Student: The target is the bacterial Immunity MXAN-0049 protein domain-containing protein.

Target sequence: MYYSLDYKLDYDALGFQMVALGPTPAPEVAWTMGIRYPKPLAEPIECHLDPRSGPVMPDWIAGLTLFSQRFVDVLKSAGVRNMDIYDAVVIDRERDKRYTNYKAVNIIGRVSCADLERSEYVPDYEAPLMEFEKLVIDEGRTMGVPLFRLAESVGFILVSEQVKQAIEAAGLMGVRVVSLEDPSAY

Starting minibinder: SALSKVKKYITSPSLLPELLAKIREVSKEFEDPDDLIEFGRETMEEVHKRLKGFEEFEFVFERVYKTLKLNVRIFNAKFGLYGAPPF

This is the structural model for those sequences.
């Protein structure tokens, strides 16, 4: 069984702590397409925190896939093996702080497992950028991969039951794992 | 402004389908990715401001966010850009 993984918006607790302002770091890297970058990157990757962010730093910051080291460790311990991981520095100019406990993560690969006959999606968009209103997975096509990008919609990250349980047990902040039967997954 | 085009749909959670459709329409009008990104942030801030008190707020907030995020990816794909959306 697979679940939707995304960061959790909490504007009151975190502000808009989800975005980096300024130049997109490493713009030639396919951060959301599941494509491995073929060259070394200059590290640490500099990320600039949105000035509207609150002071509480979550385990997932939107913009890049910026995961805390703790989140990376949880995923690895649960068997996730398809992350290219780069050192990052998050620069909070409003508070004159720098955070080095984050990694820029490129989730590698896409799995084509959407059952389009049973799924509901907006008709004007196509793979790899489909917009689902309900996603039904053909689990036989997942090949047991514990965390992957959906090939039909690359922003849609799916995790196995085992990864879900590891995330929930760790008590991560700003991380959201939901059933595909939950309308808020879409 | 782009925000003004969506604001009337940010008055009730029951208008979510209309809001999402308008967001898709407006998102196609941008020529500068920074302007689309700022539209996204302004829209999220307005949804939070106007709809936070409703029972359906968390659902609406998440749906609007996901739609905005996808439209940034679609915009970037038009120009061969692979970078992560900033929100």
């Amino acid at each position: 069984m697979y679940y939707s993984l995304d960061y959790k918006l909490d504007y009151d607790a975190l502000g808009f702590q989800m975005v980096a302002l300024g130049p997109t770091p490493a713009p030639e890297v396919a951060w959301t397409m599941g494509i491995r970058y073929p060259k070394p990157l200059a590290e640490p990757i500099e990320c600039h925190l949105d000035p509207r962010s609150g002071p509480v730093m979550p385990d997932w910051i939107a913009g890049l896939t910026l995961f805390s080291q703790r989140f990376v460790d949880v995923l690895k311990s649960a068997g996730v093996r398809n992350m290219d991981i780069y050192d990052a520095v998050v620069i909070d100019r409003e508070r004159d702080k720098r955070y080095t406990n984050y990694k820029a993560v490129n989730i590698i690969g896409r799995v084509s497992c959407a059952d389009l006959e049973r799924s509901e999606y907006v008709p004007d968009y196509e793979a790899p950028l489909m917009e689902f209103e309900k996603l039904v997975i053909d689990e036989g096509r997942t090949m047991g991969v514990p965390l992957f990008r959906l090939a039909e919609s690359v922003g849609f990250i799916l995790v196995s039951e085992q990864v879900k349980q590891a995330i929930e047990a760790a008590g991560l902040m700003g991380v959201r794992v939901v059933s595909l039967e939950d309308p808020s997954a879409y | 402004s782009a925000l003004s085009k969506v604001k009337k749909y940010i008055t009730s959670p029951s208008l979510l389908p209309e809001l999402l459709a308008k967001i898709r329409e407006v998102s196609k009008e941008f020529e500068d990715p920074d302007d689309l990104i700022e539209f996204g942030r302004e829209t999220m801030e307005e949804v939070h401001k106007r709809l936070k008190g409703f029972e359906e707020f968390e659902f609406v907030f998440e749906r609007v966010y996901k739609t905005l995020k996808l439209n940034v990816r679609i915009f970037n794909a038009k120009f061969g850009l692979y970078g992560a959306p900033p929100f």

Tutor: Every structure and every effect on binding here is a computational prediction, not a measurement.

Student: Is the binder with Glu58Ala and Ile74Thr stronger than the starting sequence?

Tutor: No, it is predicted to be far weaker, so the start remains the parent sequence. In binder helix 4, Ile74 rests against target Tyr125 and Leu129, while Glu58 has no steady partner. The variant cannot be placed reliably. Small, polar threonine may suit that hydrophobic patch poorly, but neither swap is tested alone.

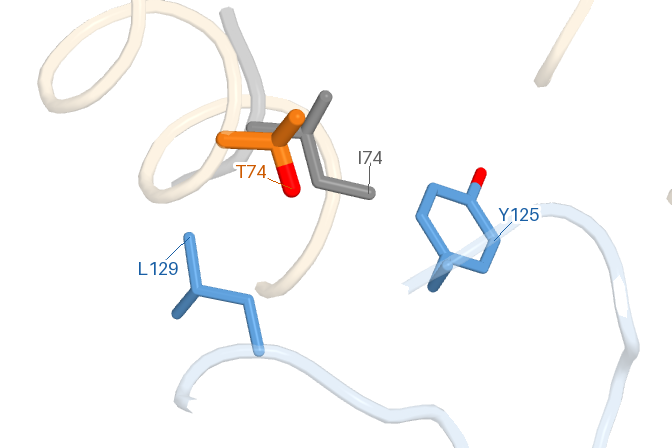
Ile74Thr beside target Tyr125 and Leu129, with the old side chain gray, the new one orange and target residues blue. Each close-up shows one of several predicted models, with close polar atoms joined by dashes; the discussion ignores those that don't recur across predictions.

Student: Where does Tyr82Asn land relative to the parent sequence?

Tutor: Above it in the predictions, so it is carried forward. In this binder loop, tyrosine lies against target Ala30 and Met33. Asparagine meets Val29 and Ala30 and hydrogen-bonds to the Pro27 backbone, suggesting that a short amide better suits this target loop.

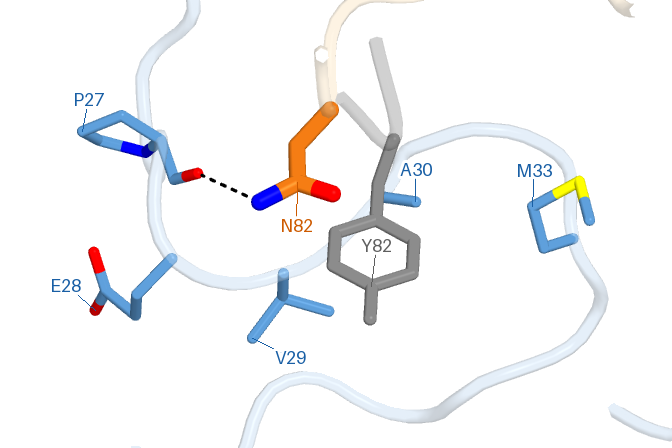
Tyr82Asn with target Pro27, Val29, Ala30 and Met33.

Student: What do Met44Ile and Lys69His do to binding?

Tutor: They weaken predicted binding and are dropped. Ile44 in helix 3 presses on target Phe16, which methionine only grazes, but His69 loses lysine's salt bridge to target Asp6. The binder also shifts, losing bridges to target Asp50 and Arg52. The lost charge pairs plausibly outweigh the added packing.

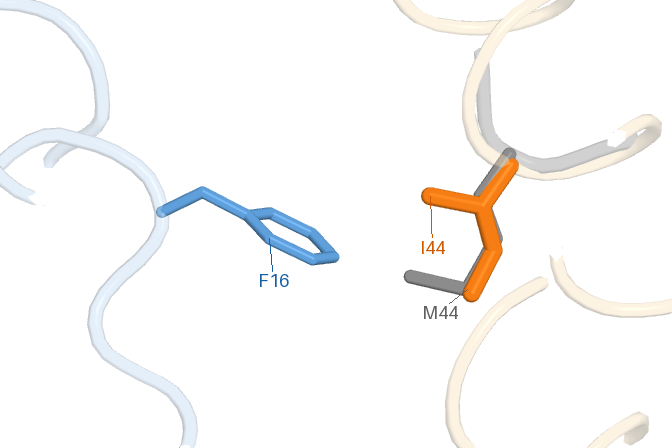
Met44Ile near target Phe16, with the old binder laid onto the new pose.

Student: Would Leu70Met with Gly83Tyr likely compromise the binder's hold?

Tutor: Yes, a looser hold is expected, so the parent sequence stays. Leu70 in helix 4 sits against target Leu129 and Glu131, which methionine merely brushes. Tyr83 finds no steady partner, and its loop neighbours lose contact with target Val29 and Leu64. Either swap could be responsible.

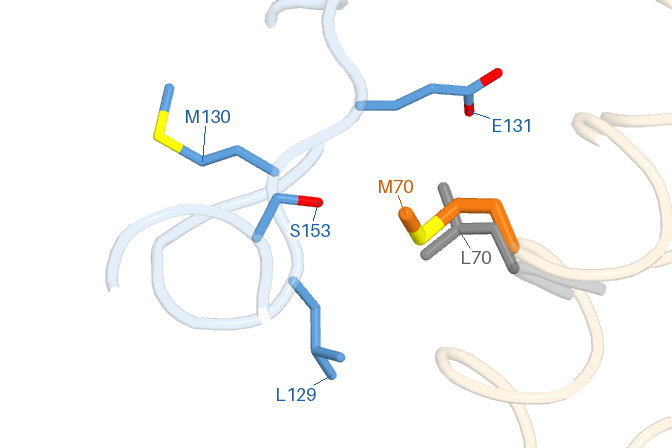
Leu70Met with target Leu129, Met130, Glu131 and Ser153.

Student: Is the variant with His48Gln and Lys66Met a weaker or stronger partner?

Tutor: Far weaker, the predictions suggest, and it is set aside. His48 in helix 3 leans on target Tyr11. Lys66 in helix 4 contacts target Ala185 and Tyr186 and bonds to the Ala185 backbone. With no dependable placement for the variant, the contacts cannot show which swap matters.

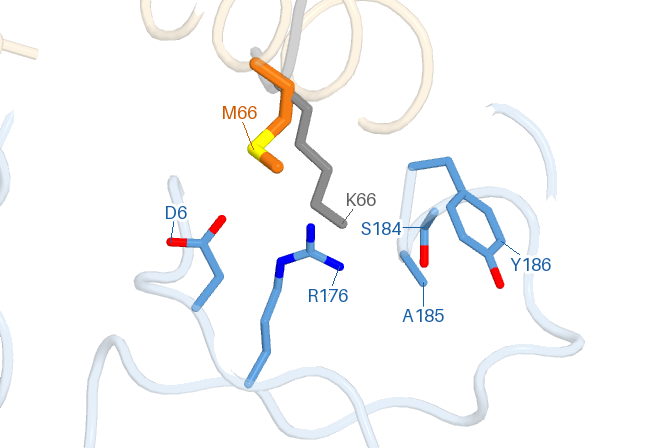
Lys66Met with target Asp6, Arg176, Ala185 and Tyr186.

Student: Is the Pro86Trp variant a stronger binder?

Tutor: No, it is modelled as weaker and is not kept. Both residues only skim the target near Gly63, and binder Ala84 loses contact with target Leu64. Replacing rigid proline with such a large side chain may unsettle this binder loop.

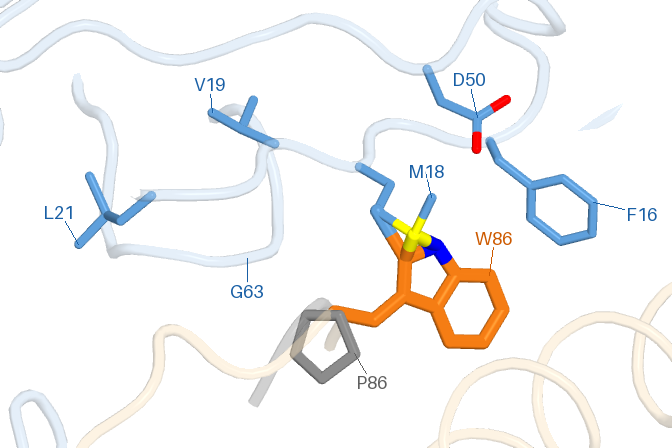
Pro86Trp with target Met18, Val19, Leu21 and Gly63.

Student: Do Phe57Tyr and Asn71Gln make a stronger binder than the parent sequence?

Tutor: Yes, stronger by prediction, and both helix 4 swaps are kept. Position 57 has no steady contact either way. Asn71 scarcely reaches target Tyr125, whereas glutamine, one carbon longer, hydrogen-bonds to it. That may help, though this round does not separate the swaps.

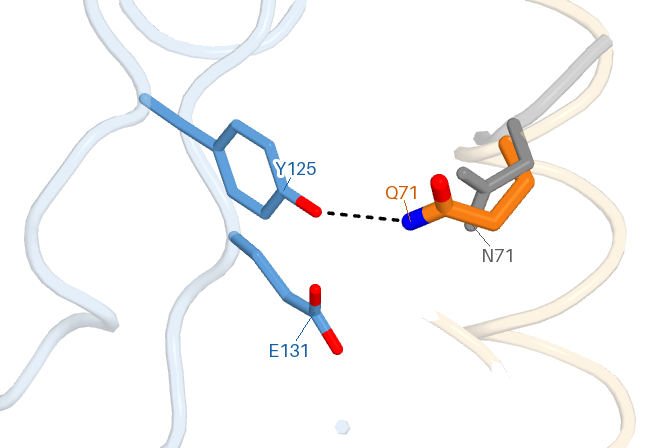
Asn71Gln with target Tyr125 and Glu131.

Student: Where does Glu58Lys with Arg73Met land?

Tutor: On par in the predictions, so the parent sequence stands. In helix 4, position 58 stays unengaged, while Met73 keeps arginine's contact with target Gly155 and adds Leu129 and Val154. The extra hydrophobic packing brings no evident net benefit.

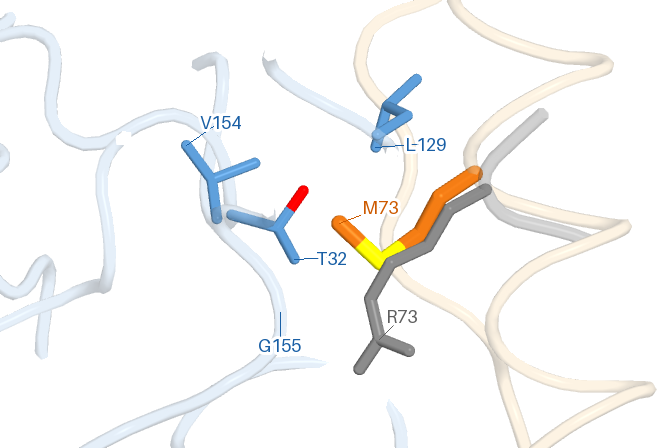
Arg73Met with target Thr32, Leu129, Val154 and Gly155.

Student: What do Leu20Lys and Phe59Val do to binding?

Tutor: They strengthen computed binding and join the parent sequence. Leu20 in helix 2 has no steady partner, but lysine forms salt bridges with target Glu131 and Glu133. Val59 in helix 4 keeps target Pro183 and releases Ser184. Binder Arg24 and Glu58 also gain bridges to target Glu133 and Arg176, respectively. Better charge matching is a likely reason, although the smaller valine may contribute.

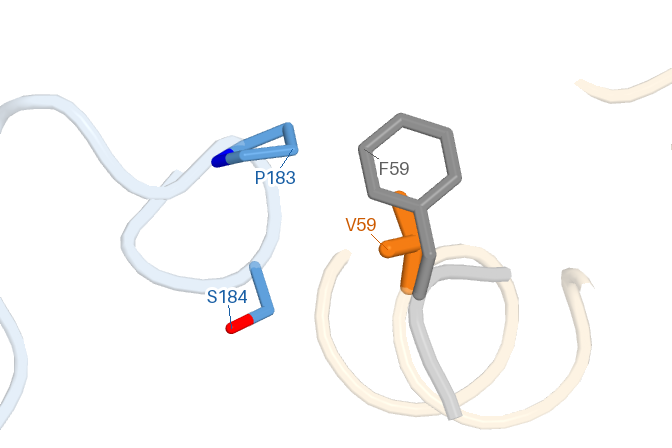
Phe59Val with target Pro183 and Ser184.

Student: Would His48Met with Gly80Tyr likely compromise the hold?

Tutor: Yes, the modelled hold loosens, and both are dropped. Methionine rests on target Tyr11 as histidine does, and loop position 80 stays unengaged. Binder Arg73 loses contact with target Leu129 but also escapes the like charge of Arg149, so the contacts give no clear explanation.

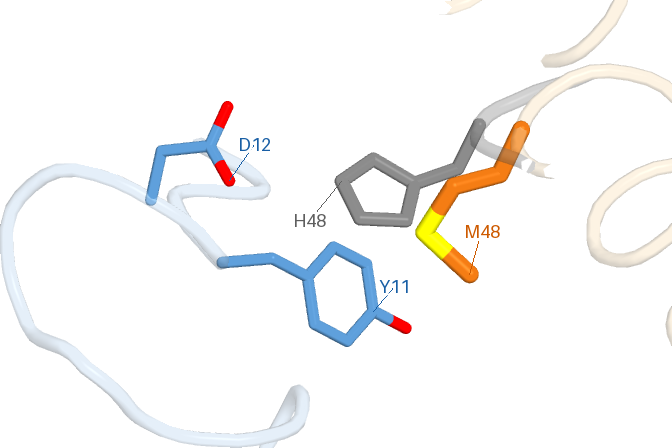
His48Met with target Tyr11 and Asp12.

Student: Is the Gln71Val variant a weaker or stronger partner?

Tutor: Apparently neither, as modelled, so Gln71 stays. Valine cannot make glutamine's hydrogen bond and only brushes target Tyr125. That suggests the bond is dispensable and cautions against crediting it for the earlier gain.

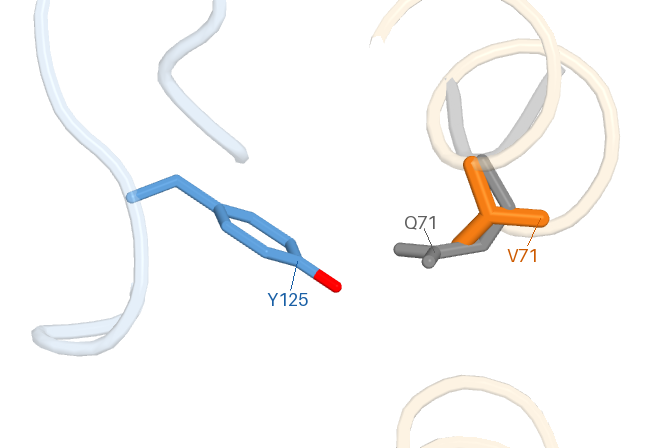
Gln71Val beside target Tyr125.

Student: Is the Pro85Trp variant a stronger binder?

Tutor: No, it is predicted to bind about as well, and Pro85 stays. This loop position loses its backbone hydrogen bond to target Gly63, and tryptophan finds no steady partner. New contacts elsewhere, with target Tyr11 and Glu28, may compensate.

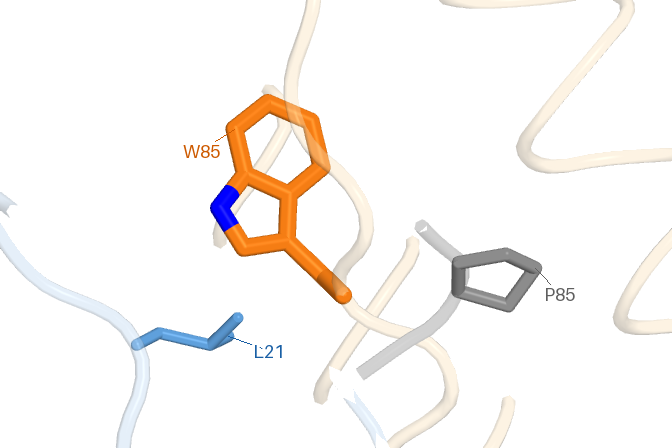
Pro85Trp with target Leu21.

Student: Do Glu62Gln and Pro86Phe give a stronger binder than the parent sequence?

Tutor: No, predicted binding is equivalent, and neither is kept. Neutral Gln62 in helix 4 loses salt bridges to target Lys8 and Arg176 but still lies against Arg176 and Ser184. Phe86 settles onto target Gly63, which proline hardly reaches. Losses and gains may cancel.

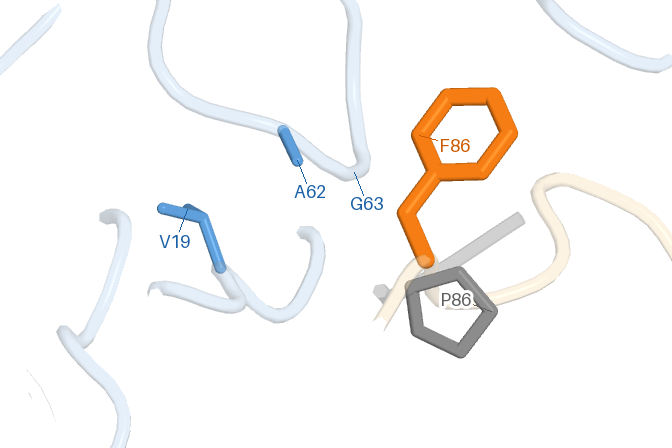
Pro86Phe with target Val19, Ala62 and Gly63.

Student: Where does Lys66Asn land?

Tutor: Level with the parent sequence in the predictions, so Lys66 remains. Asparagine gives up the bridge to target Asp6 but keeps the Tyr186 contact, and bonds to the backbone of Ala185 instead of Ser184. Removing a positive charge beside target Arg176 may offset the loss.

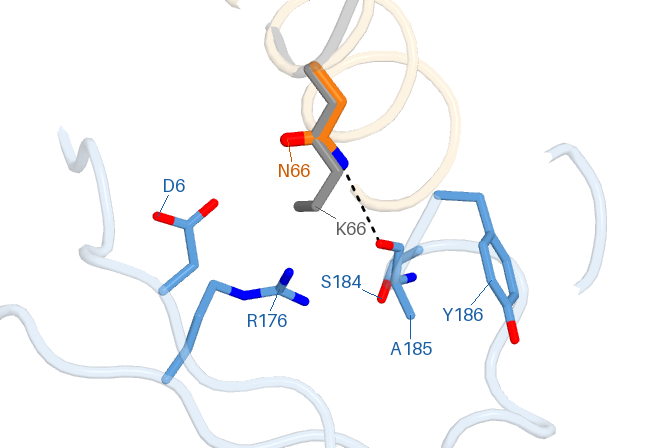
Lys66Asn with target Asp6, Arg176, Ser184, Ala185 and Tyr186.

Student: What do Lys69Tyr and Gln71Leu do to binding?

Tutor: They weaken predicted binding greatly and are discarded. Tyr69 loses the bridge to target Asp6 and only grazes Tyr7, while Leu71 loses the bond to target Tyr125. A bridge to target Arg176 and the Gly63 backbone bond also go. Since valine is tolerated at 71, losing Lys69 is the likelier cause, though leucine may behave differently.

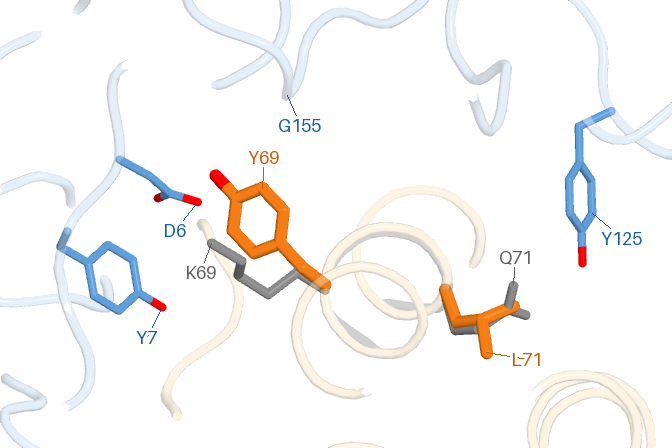
Lys69Tyr and Gln71Leu with target Asp6, Tyr7, Tyr125 and Gly155.

Student: Would Ala84Phe likely compromise the hold?

Tutor: Unlikely; the computed hold stays about the same, and Ala84 is retained. Alanine touches target Gly63 from the binder loop, and phenylalanine adds Thr24, Thr32 and Leu64. The contacts don't explain why that wider reach earns nothing.

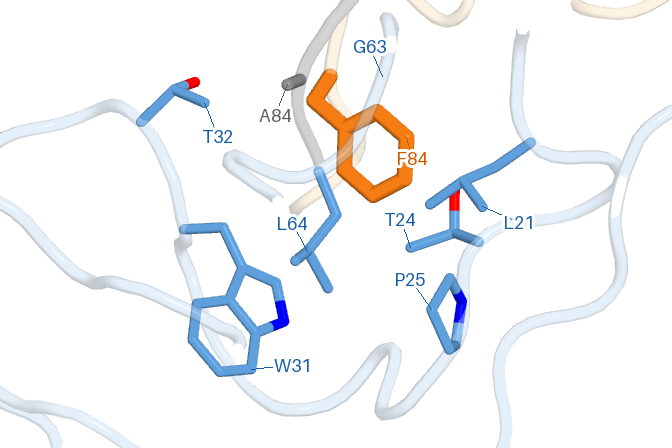
Ala84Phe with target Thr24, Thr32, Gly63 and Leu64.

Student: Is the variant with Gln71Ile and Asn82Met a weaker or stronger partner?

Tutor: Weaker, it appears from the predictions, so both are dropped. Ile71 loses the bond to target Tyr125. Met82 keeps target Val29 and Ala30 and adds Trp31, but binder Ala84 leaves target Gly63. Given the Tyr82Asn round, position 82 may prefer a small polar residue, although methionine is not tested alone.

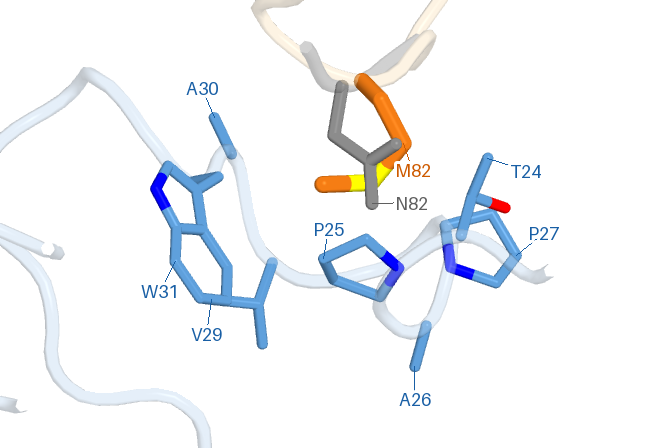
Asn82Met with target Pro27, Val29, Ala30 and Trp31.

Student: Do His48Ile and Arg63Asn make a stronger binder?

Tutor: No, it is expected to bind about as well, so neither is adopted. Ile48 still rests on target Tyr11. Asn63 in helix 4 loses arginine's bridge to target Glu133 but keeps the Pro183 backbone bond and the Tyr186 contact, which may be enough.

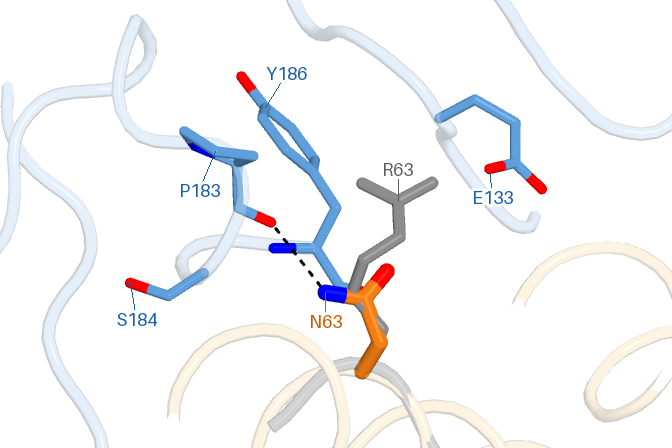
Arg63Asn with target Glu133, Pro183, Ser184 and Tyr186.

Student: Which design is best overall?

Tutor: The one carrying Leu20Lys, Phe57Tyr, Phe59Val, Asn71Gln and Tyr82Asn. It is predicted to bind far better than the start, with a confidently modelled interface.

Its sequence: SALSKVKKYITSPSLLPELKAKIREVSKEFEDPDDLIEFGRETMEEVHKRLKGFEEYEVVFERVYKTLKLQVRIFNAKFGLNGAPPF

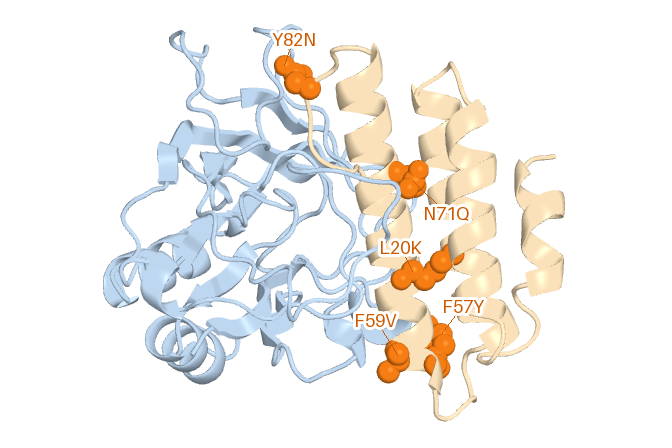
The whole final complex, with the target pale blue, the binder pale orange and side chains that differ from the start as orange spheres.

Student: What does this target want from a binder?

Tutor: The predictions favor an interface built on helix 4, with hydrophobic packing flanked by matched charges. Binder Leu70 and Ile74 cover the patch around target Tyr125 and Leu129, while binder Phe61 and Tyr65, never varied, cover the region of target Leu9. Positive side chains suit binder positions 20 and 24, facing target Glu131 and Glu133, and position 69, facing target Asp6. A small amide suits loop position 82, whereas 66, 71, 84 and 85 each tolerate at least one alternative.

The predictions disfavor tryptophan at 86, and variants that replace Lys69, Leu70 or Ile74 or put tyrosine in place of Gly80 or Gly83. Only the tryptophan result comes from a lone swap, so the other warnings are tentative. Adding bulk just to touch more of the target brings no predicted gain here.